The binder covers a mostly helical surface of a STAS domain-containing protein from Methylophilaceae, where hydrophobic side chains lie among hydroxyl groups and a few charges. Every structure and outcome here is computed, so a gain or loss in binding is a prediction rather than a measurement.

Target: MQIIQKEDAWHLSGDLVVKNITQVLDASKLLEMPANLQLDFAEVSEVDTSAISLILEFQRRAIQQHTQVIVLNVPDNLLSLMQLYGVETFIVRS

Starting minibinder: MSVDEIVEYGSEYLKKNGGVVLSDKTKDLIKKAIRSMLEDGLISEKQLEKQFEKVKNNKEKILRFFELFIGYLNTKQGNMKDFLEFRKIIKKAQ

Co-folded model of the target and the binder:
């Protein structure tokens, strides 16, 4: 599974790209979102724009539940994409 | 700048400077996608304007900026069809 919950964290792994992002989204619907979700990218490999879309969708869910998402261990390739797309300031990181 | 003005400005820039012509259908999709992110509270109008100012004079950055919003909307809908179609436009523009 590319998304696994442990306590208040969701741990993502492998490639987060358009061809598999809906599978990750579907798997996430089976998880209970904690009040202060830690979204951990430590084991993520390849990314494209859909990885950013995944983060934004989780943030939308958190807003609806009056909670928040903090993104952890952002790899350099994902940070570069955030900067390229001009969304670095929209995403709360630690 | 309003959402409509941002999309029209970017579209005219792509046409004039990059040989990329966005259909009215595609422009309307992008407008809808941007409004969706604003309505969901993920960005403010001020943040949107500030980020567009950084990209508005660069073909690749404009295309990636629009792609981001389409990707978000499609992720929310659970269907990446429009995102994949827009990526074809980006690929042809390279």
């Amino acid at each position: 599974m590319q998304i696994i919950q442990k306590e208040d964290a969701w741990h993502l792994s492998g490639d987060l790209v358009v061809k598999n992002i809906t599978q990750v989204l579907d798997a996430s619907k089976l998880l209970e979102m904690p009040a202060n979700l830690q979204l951990d990218f430590a084991e993520v490999s390849e990314v494209d724009t859909s990885a950013i879309s995944l983060i934004l969708e989780f943030q939308r869910r958190a807003i609806q539940q009056h909670t928040q998402v903090i993104v952890l261990n952002v790899p350099d390739n994902l940070l570069s994409l955030m900067q390229l797309y001009g969304v670095e300031t929209f995403i709360v990181r630690s | 700048m309003s959402v409509d003005e941002i999309v029209e400005y970017g579209s005219e820039y792509l046409k004039k400077n990059g040989g990329v012509v966005l259909s009215d259908k595609t422009k309307d999709l992008i407008k809808k996608a941007i409004r969706s992110m604003l309505e969901d509270g993920l960005i403010s109008e001020k943040q949107l304007e500030k980020q567009f100012e950084k990209v508005k004079n660069n073909k690749e950055k404009i295309l990636r900026f629009f792609e981001l919003f389409i990707g978000y909307l499609n992720t929310k809908q659970g269907n990446m069809k429009d995102f994949l179609e827009f990526r074809k436009i980006i690929k042809k523009a390279q």

Binder helix 4 meets target T49, S53, L56 and Y85. Helix 2 and the following loop reach target L56 and R60, helix 3 rests against target G86 and F90, and helix 5 covers target V18 and D48.

## Mutant 1: M37W+E67W

M37W+E67W is inferior to the starting design by the score. Binder W37 touches target L56 as methionine does, but W67 loses the glutamate's hydrogen bonds to target T49 and Y85. Contacts with target D48, S53 and V87 also disappear, suggesting that the added bulk unsettles the interface.

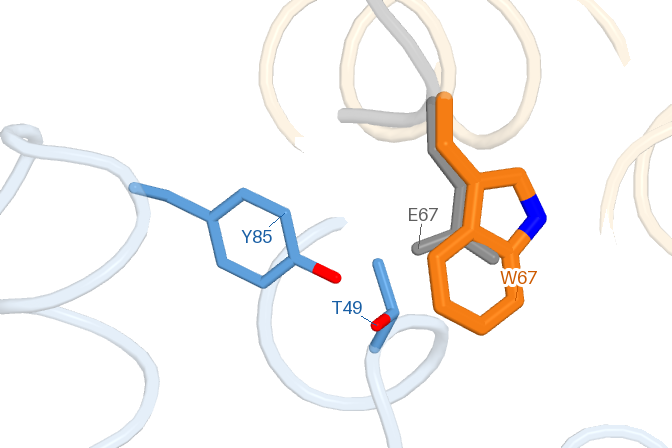
E67W beside target T49 and Y85, with the old side chain gray, the new one orange and target residues blue. Only one of the repeated predictions is pictured each time, with dashes for its possible hydrogen bonds; only those that persist from model to model count as bonds in the text.

## Mutant 2: R87I

R87I leaves the score about level and is not kept. The arginine in binder helix 5 forms a salt bridge with target D48, whereas isoleucine makes no lasting contact. The bridge therefore seems to contribute little here.

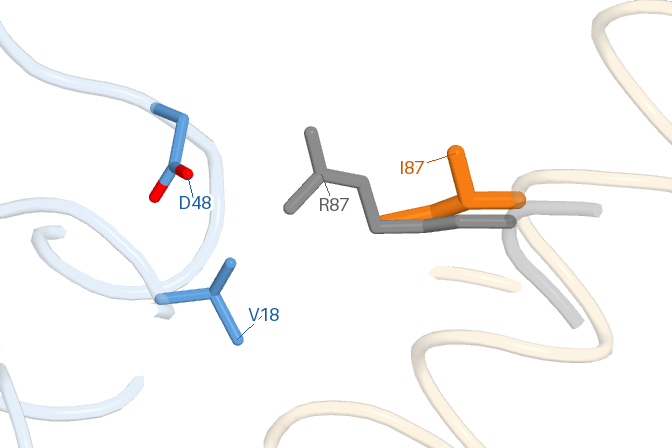
R87I with target V18 and D48.

## Mutant 3: Q51Y

By the score, Q51Y is far superior, and it becomes the running best. In binder helix 3, tyrosine keeps the glutamine's contacts with target G86 and F90 and adds a hydrogen bond to the backbone of target Y85. Its ring plausibly suits the nonpolar patch while holding the hydroxyl within reach of the main chain.

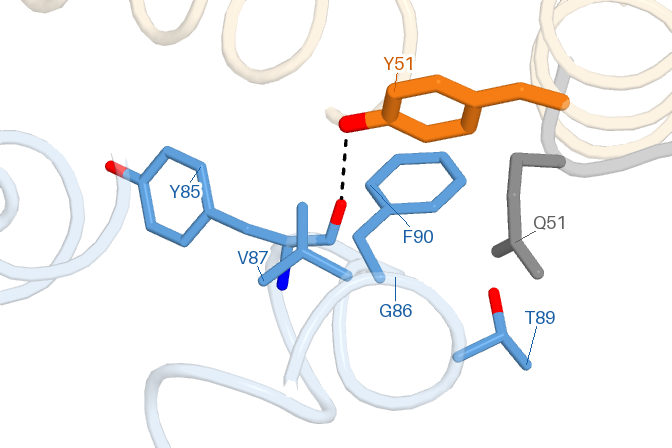
Q51Y with target Y85, G86 and F90.

## Mutant 4: L68N

L68N proves inferior to the running best. Leucine in binder helix 4 rests against target V87, while asparagine only grazes target I52, S53, L56 and V87. An amide with no methyl group is probably a poor match for these mostly hydrophobic neighbours.

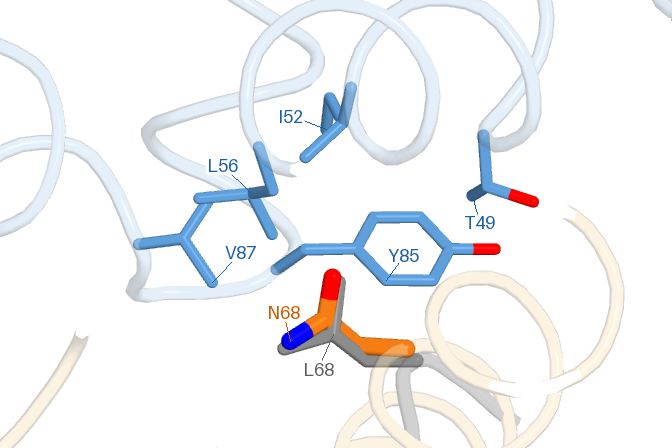
L68N among target I52, L56 and V87.

## Mutant 5: D40Y+L42M+E67D+T75D

D40Y+L42M+E67D+T75D is far inferior by the score. In the running best, binder D40 and L42 meet target R60, binder E67 hydrogen-bonds to target T49 and Y85, and binder T75 touches target L25 and S53. The mutant cannot be placed reliably on the target, so no new contacts identify a cause.

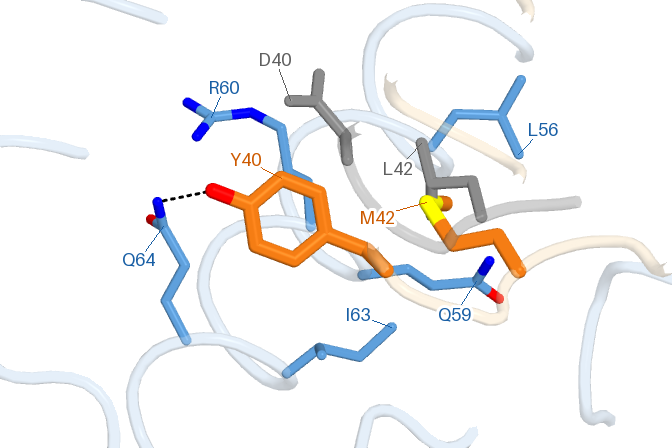
L42M and D40Y near target L56, Q59, R60 and I63.

## Mutant 6: K76Y+L84M

The score rates K76Y+L84M inferior. Binder Y76 lies against target R60 as lysine does, but M84 retains little of the leucine's contact with target V18. Other binder residues lose a hydrogen bond to target S53 and packing against target I21 and T49. Either change could be loosening helices 4 and 5.

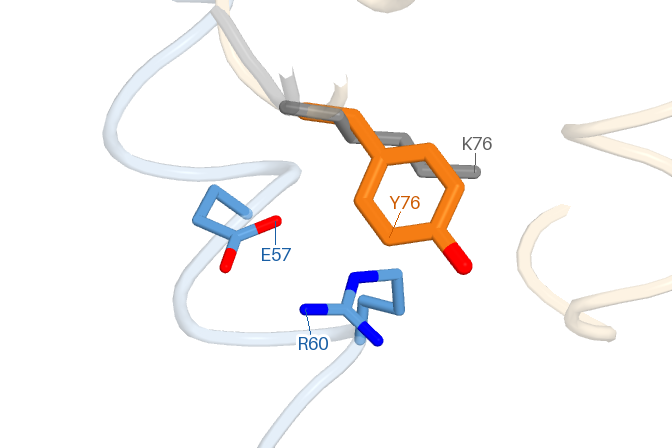
K76Y with target E57 and R60.

## Mutant 7: T75N+R87K

T75N+R87K comes out far inferior. Binder N75 still touches target S53 but loses target L25, and the backbone hydrogen bond from binder G71 to target S53 disappears. Binder K87 gives up the salt bridge to target D48. Since R87I loses that bridge harmlessly, T75N is the likelier cause, though it is not tested alone.

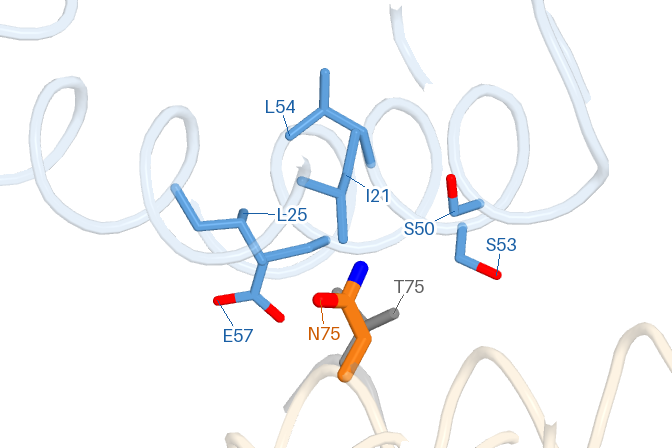
T75N with target L25, S53 and E57.

## Mutant 8: M37F+Y51Q+F69Y+L84E

With M37F+Y51Q+F69Y+L84E, the design is far inferior by the score. Restoring binder Q51 removes the hydrogen bond to the target Y85 backbone, which probably explains much of the decline, given mutant 3. Binder F37 gains packing against target L56 and F90, while binder L42 loses target L56 and R60. Binder E84 brings a charge against nonpolar target V18, and binder position 69 has no stable contact either way.

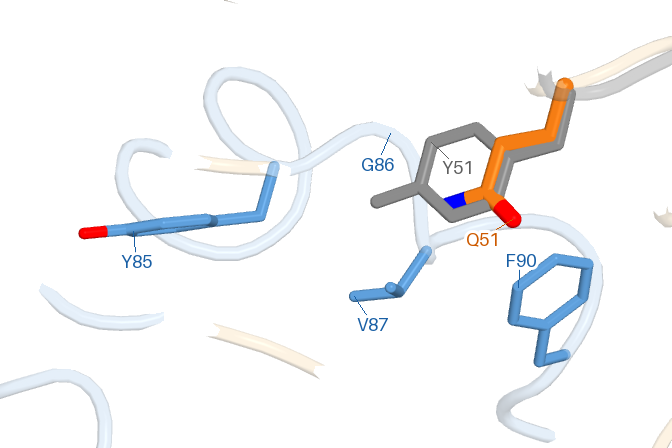
Y51Q with target Y85, G86 and F90.

## Mutant 9: Q47I+L68K

Q47I+L68K is far inferior to the running best. Beforehand, binder Q47 touches target F90 and binder L68 touches target V87; afterwards, no dependable binding arrangement is predicted. Burying a lysine among hydrophobic residues is a plausible cause, although Q47I may contribute.

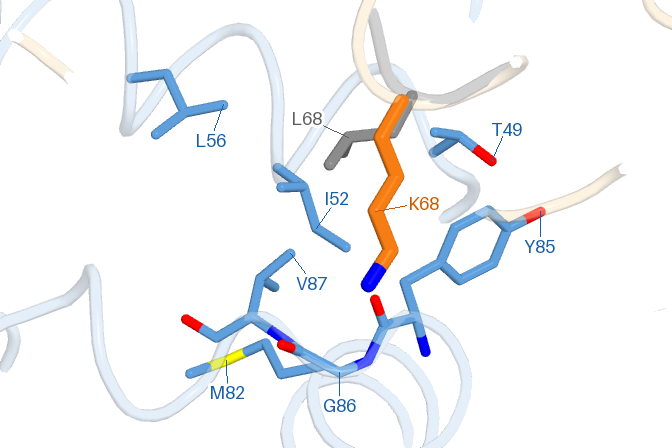
L68K, laid onto the earlier design's pose, with target I52, L56, Y85 and V87.

## Mutant 10: L68T+F83H

L68T+F83H is superior by the score, and both changes are carried forward. In binder helix 5, histidine trades the phenylalanine's packing against target V18 and T49 for a hydrogen bond to T49. The smaller binder T68 only brushes target Y85 and V87. Meanwhile, binder M80 gains contact with target T22, and binder R87 with target V18 and D48. Helix 5 may sit better, but neither change can be credited alone.

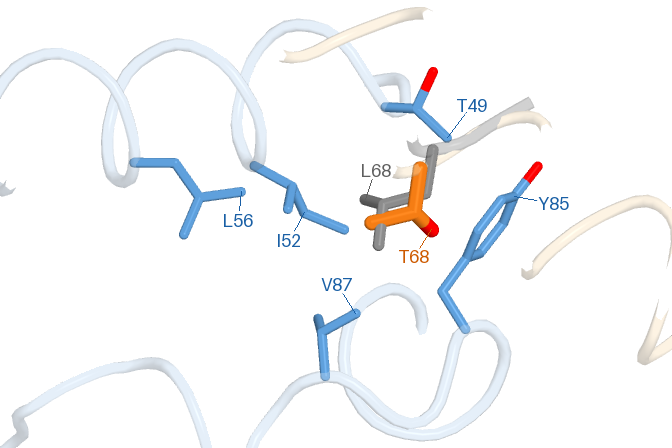
L68T with target T49, Y85 and V87.

## Mutant 11: R64E+Y72H

By the score, R64E+Y72H is far inferior. Binder E64 keeps the arginine's contact with target Y85 but not with target L84. Binder H72 stays against target L56 but lacks the backbone hydrogen bond to target S53. New contacts elsewhere, with target E57 and the target L84 backbone, do not compensate. The charge reversal, the smaller ring or both may be responsible.

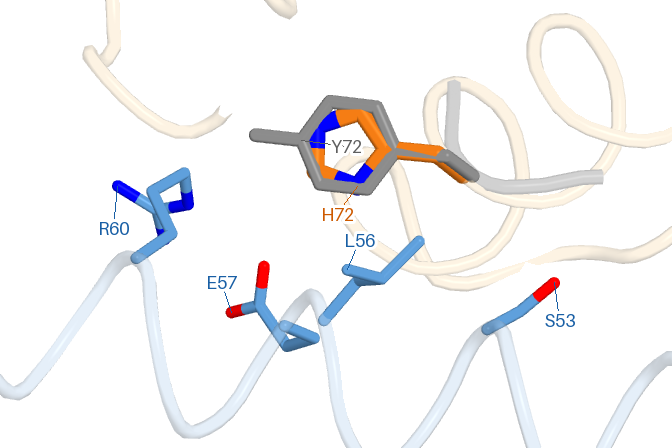
Y72H with target S53, L56 and R60.

## Mutant 12: T68R

T68R on its own is far inferior. Binder T68 lightly touches target Y85 and V87, whereas the arginine mutant has no reliable placement. Together with mutant 9, this suggests that the site cannot accommodate a long, positively charged side chain.

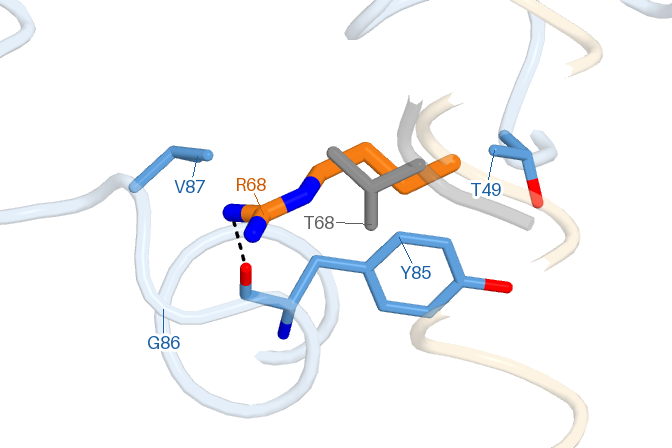
T68R with target T49, Y85, G86 and V87.

## Mutant 13: D40N+L84W

D40N+L84W is inferior by the score. Binder N40 keeps the contact with target R60, and binder W84 extends from target V18 to K19. Elsewhere, binder M37 replaces L42 against target L56, and binder Q47 gains contact with target F90. These contacts do not readily explain the decline.

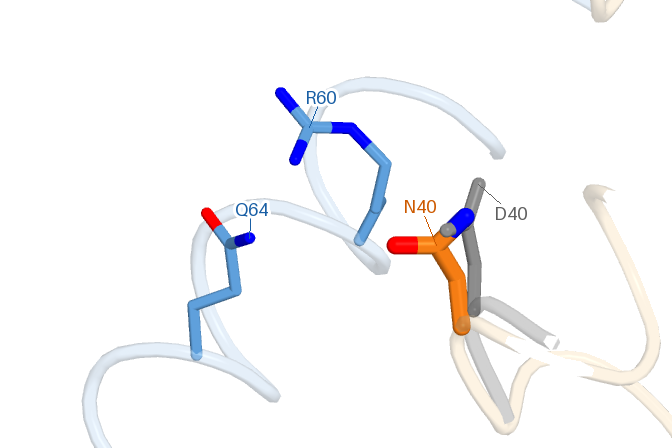
D40N with target R60 and Q64.

## Mutant 14: I30V+E60M+I70V+T75A

The score rates I30V+E60M+I70V+T75A superior, making it the running best. Binder positions 30, 60 and 70 have no persistent target contact before or after, while A75 keeps target S53 and loses target L25. Binder Y72 gains packing against target R60, and binder H83 against target T49, but contacts with target Q59 and T22 and one hydrogen bond to target S53 are lost. Smaller side chains may let helix 4 settle differently, though their effects cannot be separated.

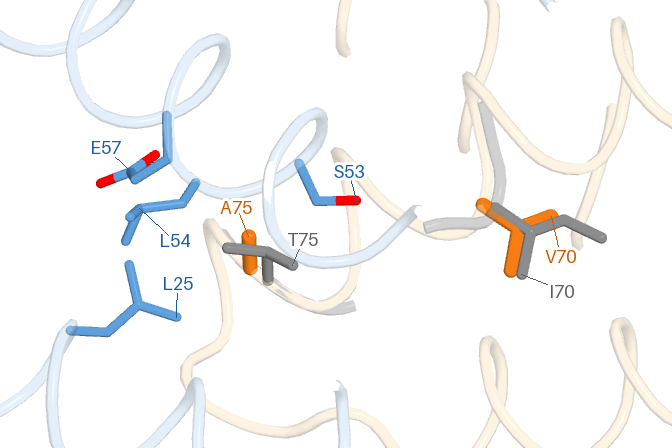
T75A and I70V with target L25, S53, L54 and E57.

## Mutant 15: Q47E+G71F+H83F+R87E

Q47E+G71F+H83F+R87E proves far inferior. Binder F71 puts a ring against target S53, where glycine makes a backbone hydrogen bond. Binder F83 touches target V18 instead of bonding to target T49, which binder E67 also releases. Neither new glutamate holds a contact, and binder E87 may be repelled by target D48. Crowding at position 71 and the lost bonds to T49 are both plausible causes.

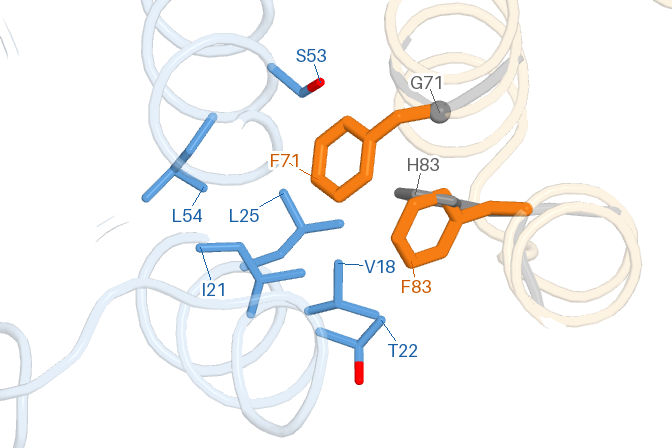
H83F and G71F, with the old binder laid onto the new pose, near target V18, I21, L25 and S53.

## Mutant 16: K61Q

K61Q is far inferior by the score. This lysine in binder helix 4 has no stable target contact in the running best, yet with glutamine the predicted complex becomes uncertain. The contacts offer no explanation.

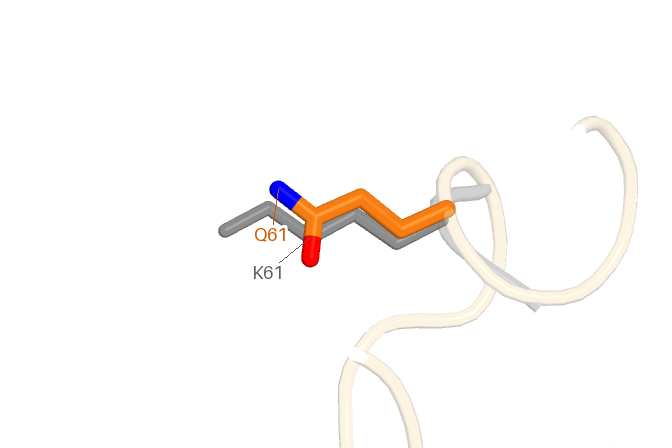
K61Q, laid onto the earlier design's pose, with no target residue close enough to draw.

## Mutant 17: M1P

With M1P the score is essentially unchanged, and the running best stays. Neither methionine nor proline at the binder's N-terminus engages the target, which fits the neutral result.

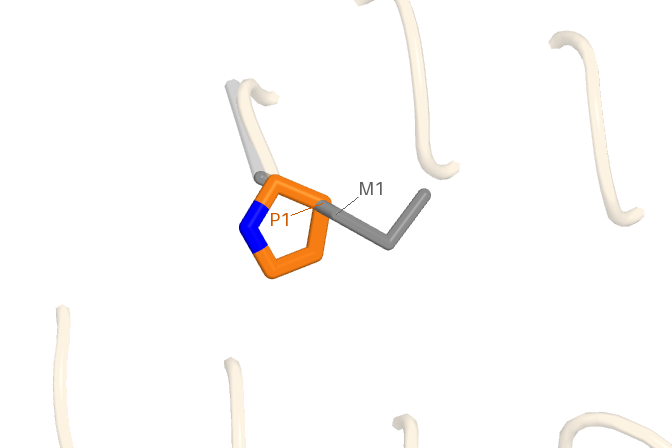
M1P, with no target residue near enough to show.

## Mutant 18: F52Y

F52Y is about equal to the running best by the score and is not adopted. Although next to Y51 in binder helix 3, this position makes no lasting target contact with either ring, so the added hydroxyl apparently finds no partner on the target.

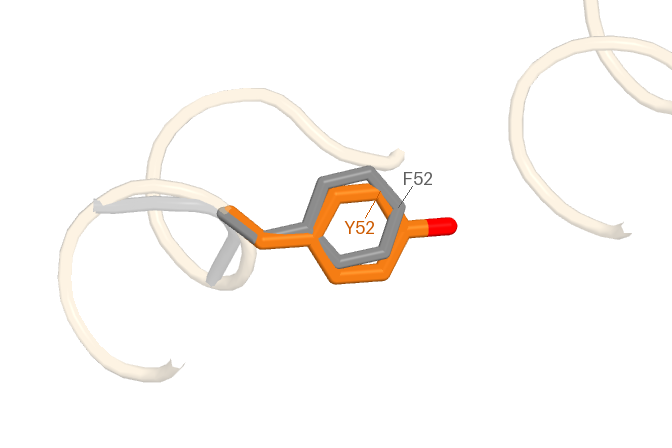
F52Y, with no target residue within drawing range.

## The final design

Mutant 14 is the best overall, carrying I30V+Q51Y+E60M+L68T+I70V+T75A+F83H. It is far superior to the starting design by the score, and its interface is predicted with confidence.

Final sequence: MSVDEIVEYGSEYLKKNGGVVLSDKTKDLVKKAIRSMLEDGLISEKQLEKYFEKVKNNKMKILRFFETFVGYLNAKQGNMKDHLEFRKIIKKAQ

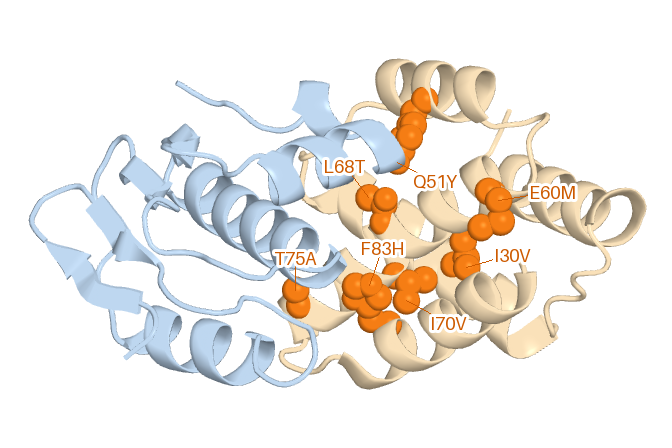
The whole final complex, with the target pale blue, the binder pale orange and side chains that differ from the start as orange spheres.

## What the target wants

The predictions favor nonpolar packing combined with well-placed hydrogen bonds. The clearest case is tyrosine at binder position 51, which lies against target G86 and F90 and bonds to the target Y85 backbone. Around target T49, the favored binder partners are glutamate at 67 and histidine at 83, although that evidence comes from combined changes.

Facing target S53, the best design has small residues, binder G71 and A75. Binder position 68, beside target V87, appears to suit an uncharged, methyl-bearing side chain such as leucine or threonine. Binder L42 and Y72 cover target L56 and R60, binder R64 meets target L84 and Y85, and binder L84 covers target V18. Mutants replacing these four are all inferior, though always with other changes present. The salt bridge from binder R87 seems dispensable in the starting design.

The predictions argue against asparagine or a long cation at binder position 68 and, less certainly, against bulk at 67 or 71 and aspartate or asparagine at 75. They also favor keeping binder K61, which shows that a residue without a stable contact is not always free to change.